Minibinder variants against a Streptomyces deaminase domain-containing protein

The target is a CMP/dCMP-type deaminase domain-containing protein from Streptomyces, possibly a single domain of it. Its site combines a patch of strand residues with loops, including stretches near both ends of the chain. The binder is a 65-residue minibinder.

Target sequence: MAGAAPVLTHNCGNAAADAQADLASMRNQLNMDQVGTSTPKKEGTLARLDYQGQTFYGMNAPGVQHSNPGGVMNMHLLHAEGDALAQAHRAGLRGGVATLHTDRAPCPFCRNNFAGMSRALNLNALMVYGPNGLAGVYSRQAGRYIRLR

Starting binder sequence: DDIDYSNYPVLGVQVTPDGKVFIYFKMSKDEVKVFDVNTEKSKTFPTKDYDDILIKPKNLYSIDV

This is the structural model for those sequences.
Amino acid sequence: MAGAAPVLTHNCGNAAADAQADLASMRNQLNMDQVGTSTPKKEGTLARLDYQGQTFYGMNAPGVQHSNPGGVMNMHLLHAEGDALAQAHRAGLRGGVATLHTDRAPCPFCRNNFAGMSRALNLNALMVYGPNGLAGVYSRQAGRYIRLR
Amino acid sequence: DDIDYSNYPVLGVQVTPDGKVFIYFKMSKDEVKVFDVNTEKSKTFPTKDYDDILIKPKNLYSIDV
């Protein structure tokens, strides 16, 4: 349950591992190369956003042209991370806490746009997990994304 | 703070209703460090106290770093 509670403590290990397994399964369903089996450019990134009880999957160069909500670069919307977040925005979800799982470490470009997208969604926090655990967090009070990994 | 947290496991993340974020790192068998994302300061606790903090999350709201 995101956003409403005064304190939320996550057991990040189990949920993050499950999400990584889900992303590998989703790559199979989409006939995408698995991470580490070809080149990063061919593999791309697959992202899963868990937010307000819904799951959104984002991919590089999606076939959907998203409206820019403001405060982010248009190119972010073509990255898996931005695609997933933009889908939630288009669905009208706002507020609370969102958790983004990526099967490749977020690149500096996406890291520079997480705060803008988080503000567009009016998030209290965005937790971003990469393949090696928690990659970083956006905090509304800090007003920025803090990279950890 | 000067610590490279990328080498330490994350035990948990706390988010308050007003959007503060605290990250709990396992520094050693006996030591947990709580990183306040808003202030970028941290506070150290014995590992034995971490489970009490998880059971009573409101106690973590009062971290004065």
């Amino acid at each position: 349950m995101a956003g409403a509670a005064p304190v939320l403590t996550h057991n990040c290990g189990n949920a993050a591992a499950d999400a990584q397994a889900d992303l590998a399964s989703m790559r199979n369903q989409l006939n995408m190369d698995q991470v580490g089996t070809s080149t990063p450019k061919k593999e791309g990134t697959l992202a899963r956003l868990d937010y307000q009880g819904q799951t959104f999957y984002g991919m590089n160069a999606p076939g959907v042209q998203h409206s820019n909500p403001g405060g982010v670069m248009n190119m972010h919307l073509l990255h898996a991370e931005g695609d997933a977040l933009a889908q939630a925005h288009r669905a009208g979800l706002r507020g609370g806490v969102a958790t983004l799982h990526t099967d490749r470490a977020p690149c500096p470009f996406c890291r520079n746009n997480f705060a803008g997208m988080s503000r567009a969604l009016n998030l209290n926090a965005l937790m971003v997990y990469g393949p090696n655990g928690l990659a970083g967090v956006y905090s509304r009070q800090a007003g920025r994304y803090i990279r950890l990994r | 703070d000067d610590i490279d947290y990328s080498n330490y496991p994350v035990l948990g993340v706390q988010v308050t209703p007003d959007g503060k974020v605290f990250i709990y790192f396992k520094m050693s068998k006996d030591e947990v460090k709580v990183f306040d994302v808003n202030t970028e300061k941290s506070k150290t606790f014995p590992t034995k106290d971490y489970d009490d903090i998880l059971i009573k999350p409101k106690n973590l709201y009062s971290i004065d770093v």

At the start, the binder's first strand forms backbone hydrogen bonds with target Leu8 and His10. Side chains from its first two strands cover target Val97, Met127, Leu134, Val137 and Leu148. An early binder loop meets target Arg149, and binder Glu40 pairs with target Arg144. All structures and effects on binding here come from computation, with none measured experimentally. Each variant is made from, and compared with, the best design so far, called the parent sequence.

Variant 1. Ser6Glu decreases predicted affinity. Ser6, in the binder's early loop, rests against target Arg149. A glutamate might seem a natural partner for that arginine, but the variant cannot be placed reliably on the target, so no new contacts are available to explain the loss.

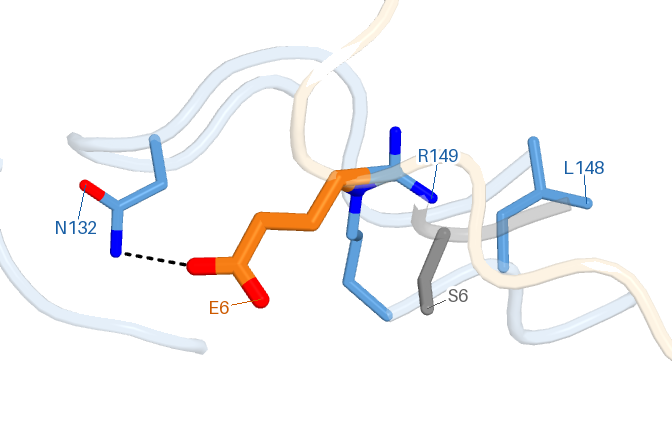
Ser6Glu, with the old side chain in gray, the new one in orange, and target Asn132, Leu148 and Arg149 in blue. Throughout, dashed lines are the polar contacts of just the one model drawn; the text counts only contacts that most of the models share.

Variant 2. With Leu11Phe, in the binder's first strand, predicted affinity decreases. Both side chains only graze target His10, so the ring adds bulk without useful packing. Elsewhere, binder Gly19 loses its backbone hydrogen bonds to target Arg140 and Gln141, which may account for the decrease.

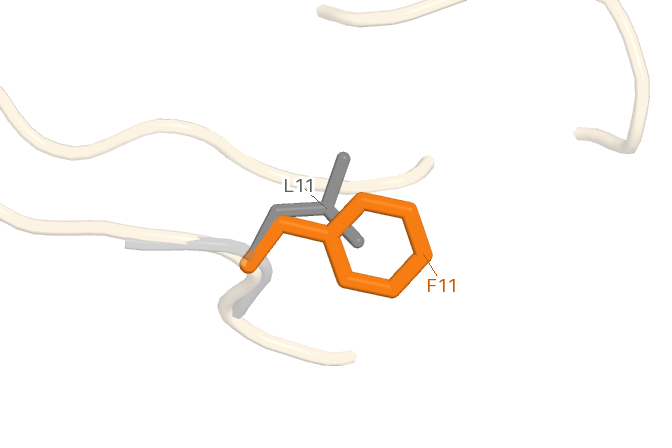
Close-up of Leu11Phe, with no target residue near enough to be drawn.

Variant 3. Val21His brings a large decrease in predicted affinity. Val21, on the binder's second strand, sits against target Val137 and Ser139. The histidine variant has no dependable modelled placement; a larger, more polar ring probably fits poorly where a compact hydrophobic group lay.

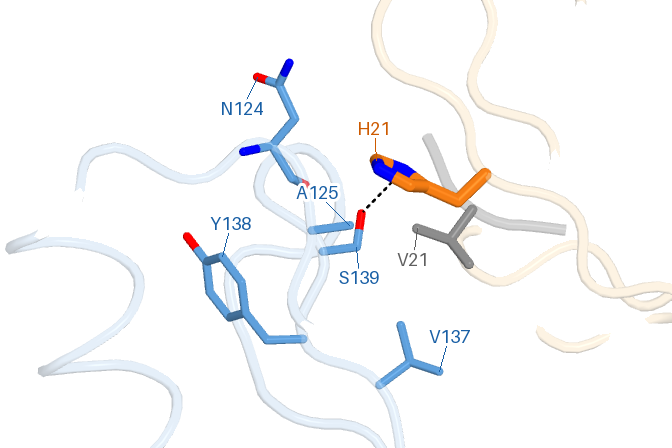
Val21His among target Asn124, Ala125, Val137, Tyr138 and Ser139.

Variant 4. Val13Asn increases predicted affinity. In the binder's first strand, valine contacts target Met127 and makes a backbone hydrogen bond with target His10. Asparagine instead hydrogen-bonds to target Thr9 and Tyr129. The binder shifts, giving up some packing elsewhere, while its Val15 and Val21 take over the contact with Met127. The amide seems to satisfy polar groups beside the hydrophobic patch while its neighbours keep the methionine covered. This becomes the parent sequence.

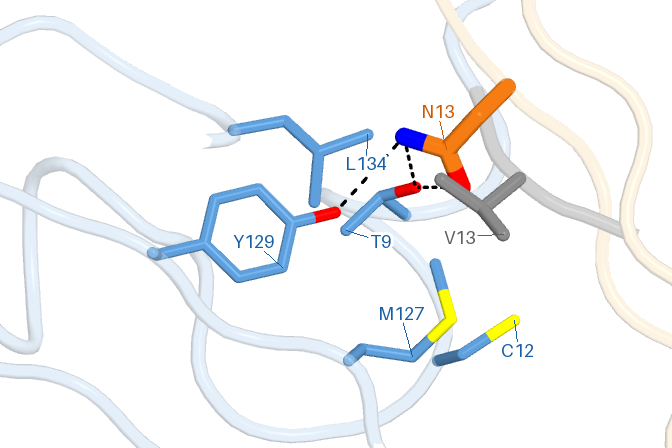
Val13Asn with target Thr9, Cys12, Met127, Tyr129 and Leu134.

Variant 5. For Pro9Trp, predicted affinity decreases. This binder loop position only brushes target Arg149 with either residue, so the contacts offer no explanation. One possibility is that the loop loses proline's rigidity while the indole finds nowhere to bury itself.

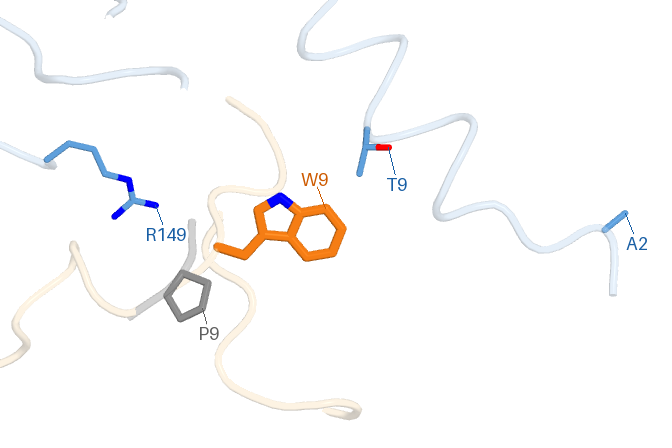
Pro9Trp near target Ala2, Thr9 and Arg149.

Variant 6. The first-strand edit Gly12Ile decreases predicted affinity. Glycine has no lasting contact with the target, and isoleucine scarcely reaches target His10. Binder Ser6 gains a backbone hydrogen bond with target Leu148, and binder Phe35 meets target Ile146, but these gains leave the decrease unexplained.

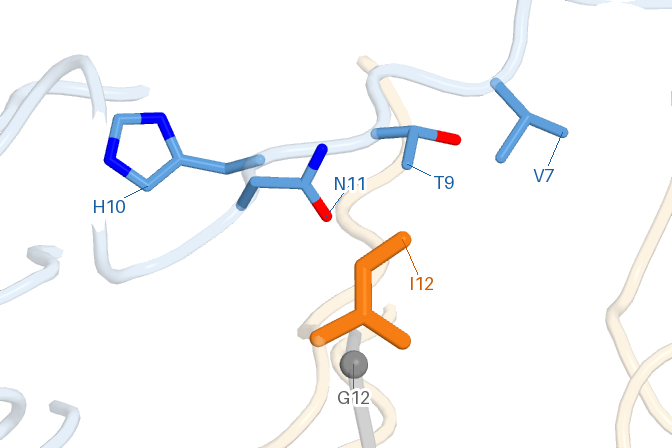
Gly12Ile alongside target Val7, Thr9, His10 and Asn11.

Variant 7. Asn13Val and Glu40Arg together decrease predicted affinity sharply. Binder position 13 trades its hydrogen bonds to target Thr9 and Tyr129 for the original contacts with His10 and Met127, and the binder moves. On its fourth strand, the salt bridge to target Arg144 gives way to two arginines lying against each other. Charge repulsion and lost hydrogen bonds are both plausible costs, which this variant cannot separate.

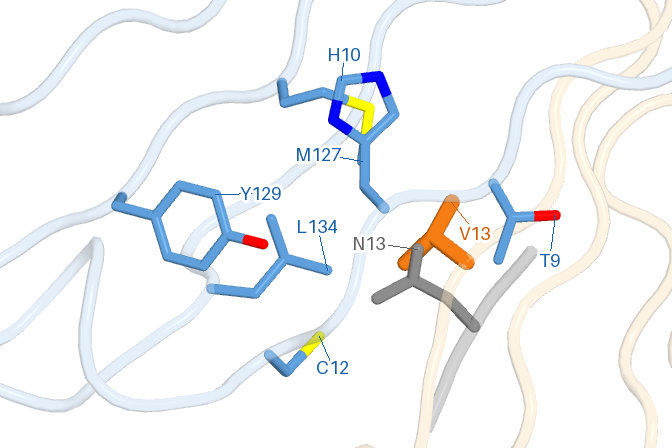
Asn13Val with target Thr9, His10, Cys12, Met127, Tyr129 and Leu134.

Variant 8. Combining Glu40Asp with Tyr50Leu gives a large decrease in predicted affinity. Aspartate keeps the salt bridge to target Arg144 but, one methylene shorter, no longer touches target Ile146, which binder Phe35 now contacts. Position 50, in the binder's first helix, has no stable target contact before or after. The cost could lie in the shorter acid, in an effect on the binder's own fold, or in both.

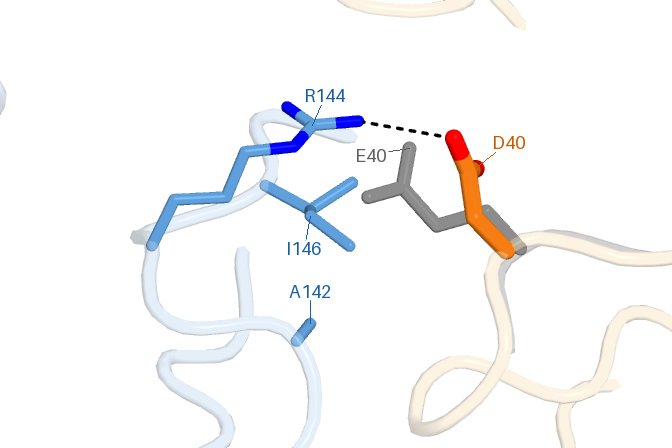
Glu40Asp beside target Ala142, Arg144 and Ile146.

Variant 9. Phe35Leu leaves predicted affinity essentially unchanged. On the binder's third strand, a marginal contact with target Ile146 becomes an equally marginal one with target Leu148, whose backbone also gains a hydrogen bond with binder Ser6. Either hydrophobic residue appears acceptable here, and the parent sequence keeps phenylalanine.

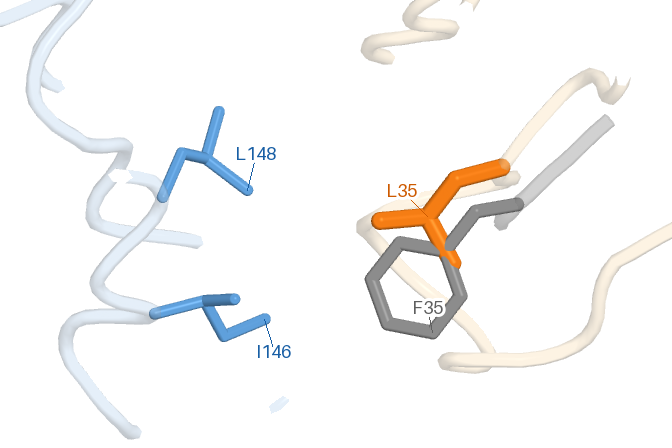
Phe35Leu with target Ile146 and Leu148.

Variant 10. With Glu40Lys, predicted affinity decreases greatly. Glutamate pairs with target Arg144 and lies against target Ile146; lysine loses both interactions and puts a positive charge near the arginine, and the binder shifts. As a single edit, this shows that position 40 matters in the model, most likely through charge complementarity.

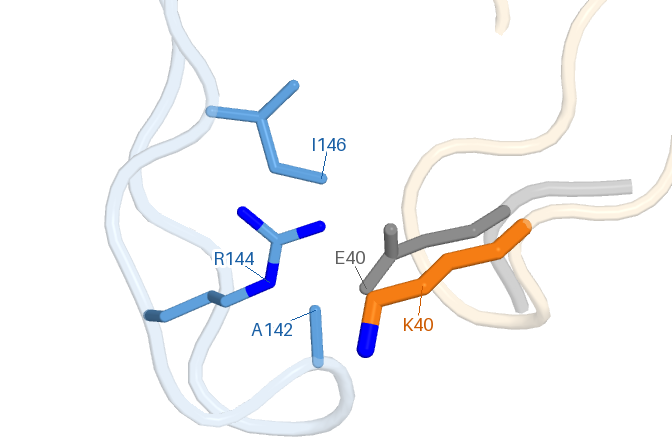
Glu40Lys beside target Ala142, Arg144 and Ile146.

Variant 11. Lys33Arg, on the binder's third strand, decreases predicted affinity. Neither residue holds a contact with the target, but the binder settles differently. Its Tyr5 and Tyr8 lose hydrogen bonds to target Arg149, and its Asn13 loses the one to target Tyr129. New contacts with target Asn11, Leu134 and Arg149 apparently fail to compensate. Why this conservative edit moves the binder is unclear.

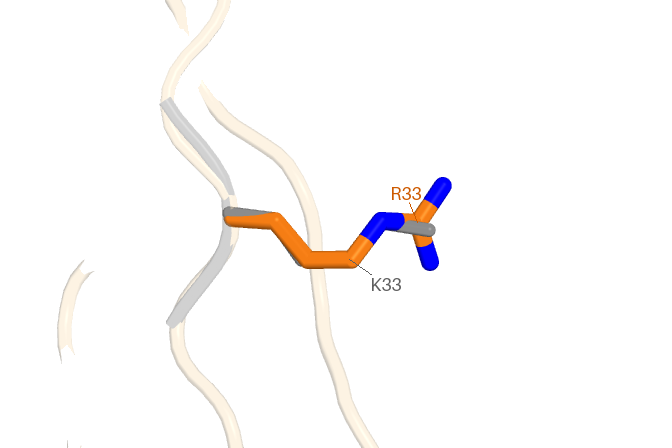
Lys33Arg, with the old binder laid onto the new pose and no target residue close enough to draw.

Variant 12. Val10Tyr decreases predicted affinity steeply. Valine, in the binder's early loop, makes only glancing contact with target Arg149 in the parent sequence. With tyrosine the modelled complex is too uncertain to interpret, so a poor fit for the bulky ring remains a guess.

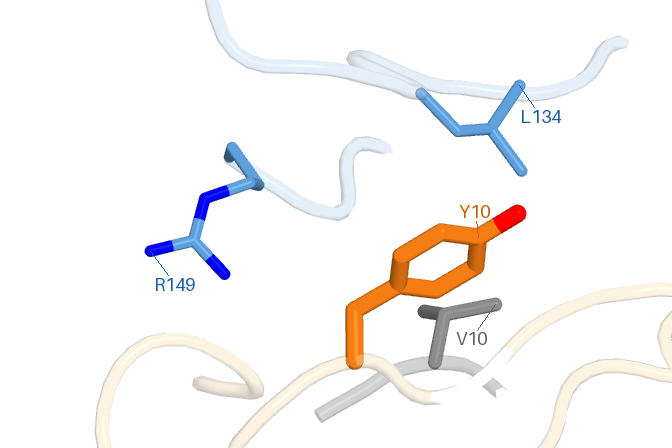
Val10Tyr near target Leu134 and Arg149.

Variant 13. For Asp2Glu with Asn13Val, the decrease in predicted affinity is large. Neither acid at binder loop position 2 engages the target steadily. Val13 returns to target Met127 at the expense of hydrogen bonds to target Thr9 and Tyr129. As the binder shifts, its Val15 and Val21 leave Met127 and its Tyr5 releases target Arg149. The contacts point toward position 13, although Asp2Glu may contribute.

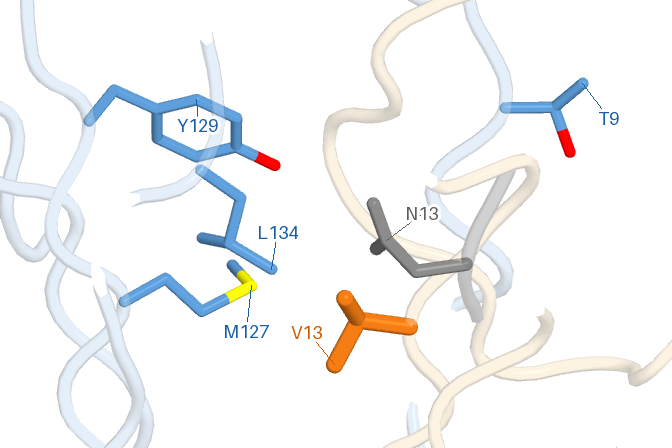
Asn13Val with target Thr9, Met127, Tyr129 and Leu134.

Variant 14. With Ile23Val, on the binder's second strand, predicted affinity increases. Valine keeps isoleucine's contacts with target Leu134 and Leu148. The binder repositions, bringing its Phe25 against target Leu148 and its Phe35 against target Ile146. Removing one carbon may let the sheet sit more snugly on this hydrophobic surface. The edit joins Asn13 in the parent sequence.

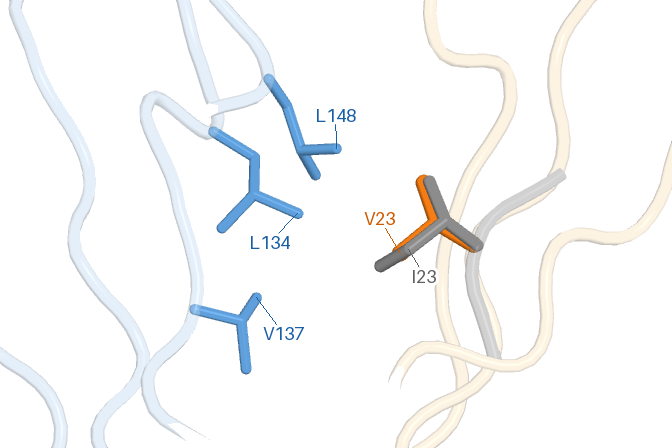
Ile23Val with target Leu134, Val137 and Leu148.

Variant 15. Asn13Val alone decreases predicted affinity. In the current parent sequence, asparagine touches target Cys12 and hydrogen-bonds to target Tyr129, whereas valine contacts target Met127. The binder shifts and recovers some of its original packing, but its Val21 leaves Met127, and hydrogen bonds to target Ser139 and Arg149 disappear. The isolated reversal supports a preference for the polar amide here.

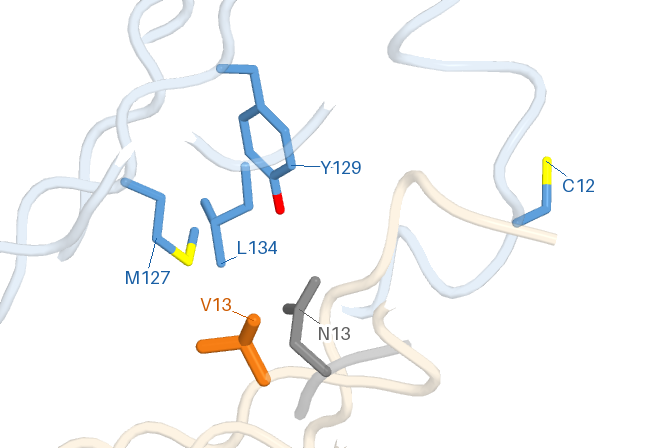
Asn13Val with target Cys12, Met127, Tyr129 and Leu134.

Variant 16. The loop edit Tyr8Gln produces a decrease in predicted affinity. The backbone hydrogen bond to target Arg149 survives, and the repositioned binder adds contacts with target Leu8 and Asn11. These changes do not explain the result; perhaps the tyrosine ring helps shape the binder's loop.

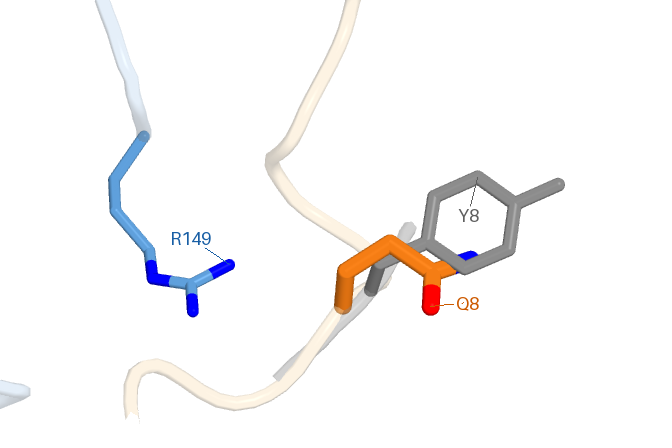
Tyr8Gln beside target Arg149.

Variant 17. Val10Glu and Asn59Glu together increase predicted affinity. Where valine only skims target Arg149, Glu10 lies against target Leu134, presumably through its methylene groups, with no salt bridge seen. Position 59, in the binder's second helix, has no persistent target contact either way. The binder shifts, adding backbone hydrogen bonds from its Tyr5 to target Leu148 and from its Asn13 to target Asn11. Position 10 is the one at the interface, but neither edit is tested alone. Both enter the parent sequence.

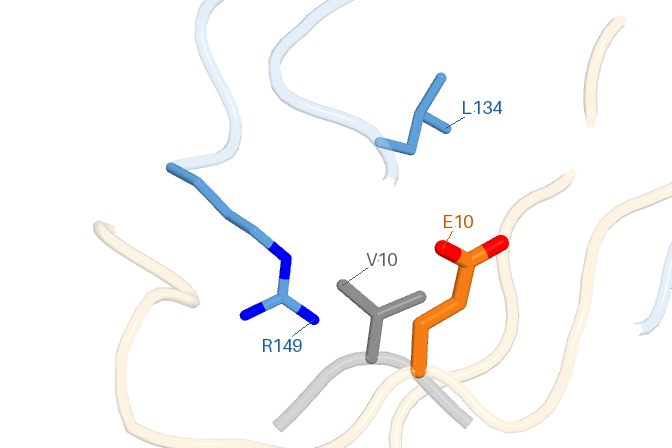
Val10Glu near target Leu134 and Arg149.

Variant 18. After Tyr61Ser, predicted affinity stays about the same. Neither residue at this position in the binder's second helix maintains contact with the target, which fits the neutral result. The backbone hydrogen bond with target Leu148 passes from binder Tyr5 to Ser6. The edit is not carried forward.

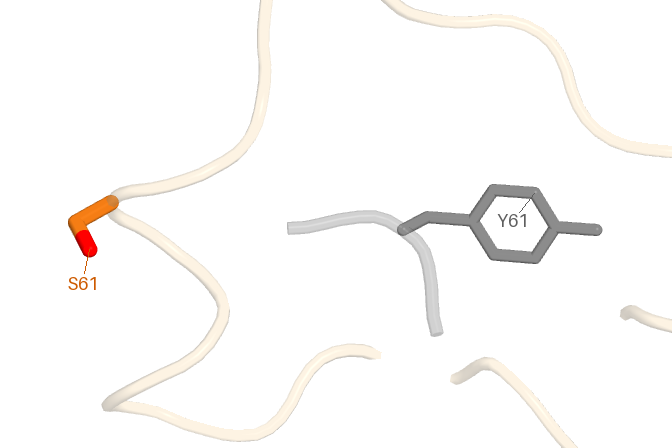
Tyr61Ser, with the old binder laid onto the new pose and no target residue within drawing range.

The best design overall is variant 17, which carries Val10Glu, Val13Asn, Ile23Val and Asn59Glu. Its predicted affinity is far higher than that of the starting binder, and its interface is modelled with confidence.

Final binder sequence: DDIDYSNYPELGNQVTPDGKVFVYFKMSKDEVKVFDVNTEKSKTFPTKDYDDILIKPKELYSIDV

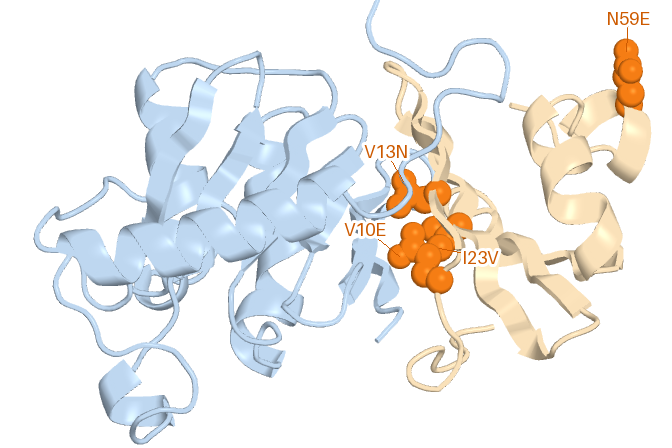
The whole final complex, with the target in pale blue, the binder in pale orange, and side chains that differ from the start as orange spheres.

Against this target, the predictions favor compact hydrophobic side chains at the centre of the interface. Binder Val15, Val21, Val23 and Val37 cover target Val97, Met127, Leu134, Val137 and Leu148, with binder Phe35 alongside on target Ile146 and Leu148. Valine is preferred to isoleucine at position 23 and strongly preferred to histidine at position 21.

Around that centre, they favor specific polar partners. Binder position 13 does better with asparagine, which in the final model hydrogen-bonds to target Asn11 and Tyr129. Position 40 suits glutamate, which both pairs with target Arg144 and reaches target Ile146. The binder's early loop holds target Leu148 and Arg149 through backbone hydrogen bonds, and its Asp2 also pairs with Arg144 in the final model. Binder Glu10 is favored in company with Glu59, though their separate contributions are unknown.

The predictions argue against a positive charge at binder position 40, a return to valine at 13, and the bulkier aromatic or branched replacements tried at 9 through 12. They also favor keeping binder Ser6, Tyr8 and Lys33 over the alternatives tried, even though direct contacts do not fully explain those preferences.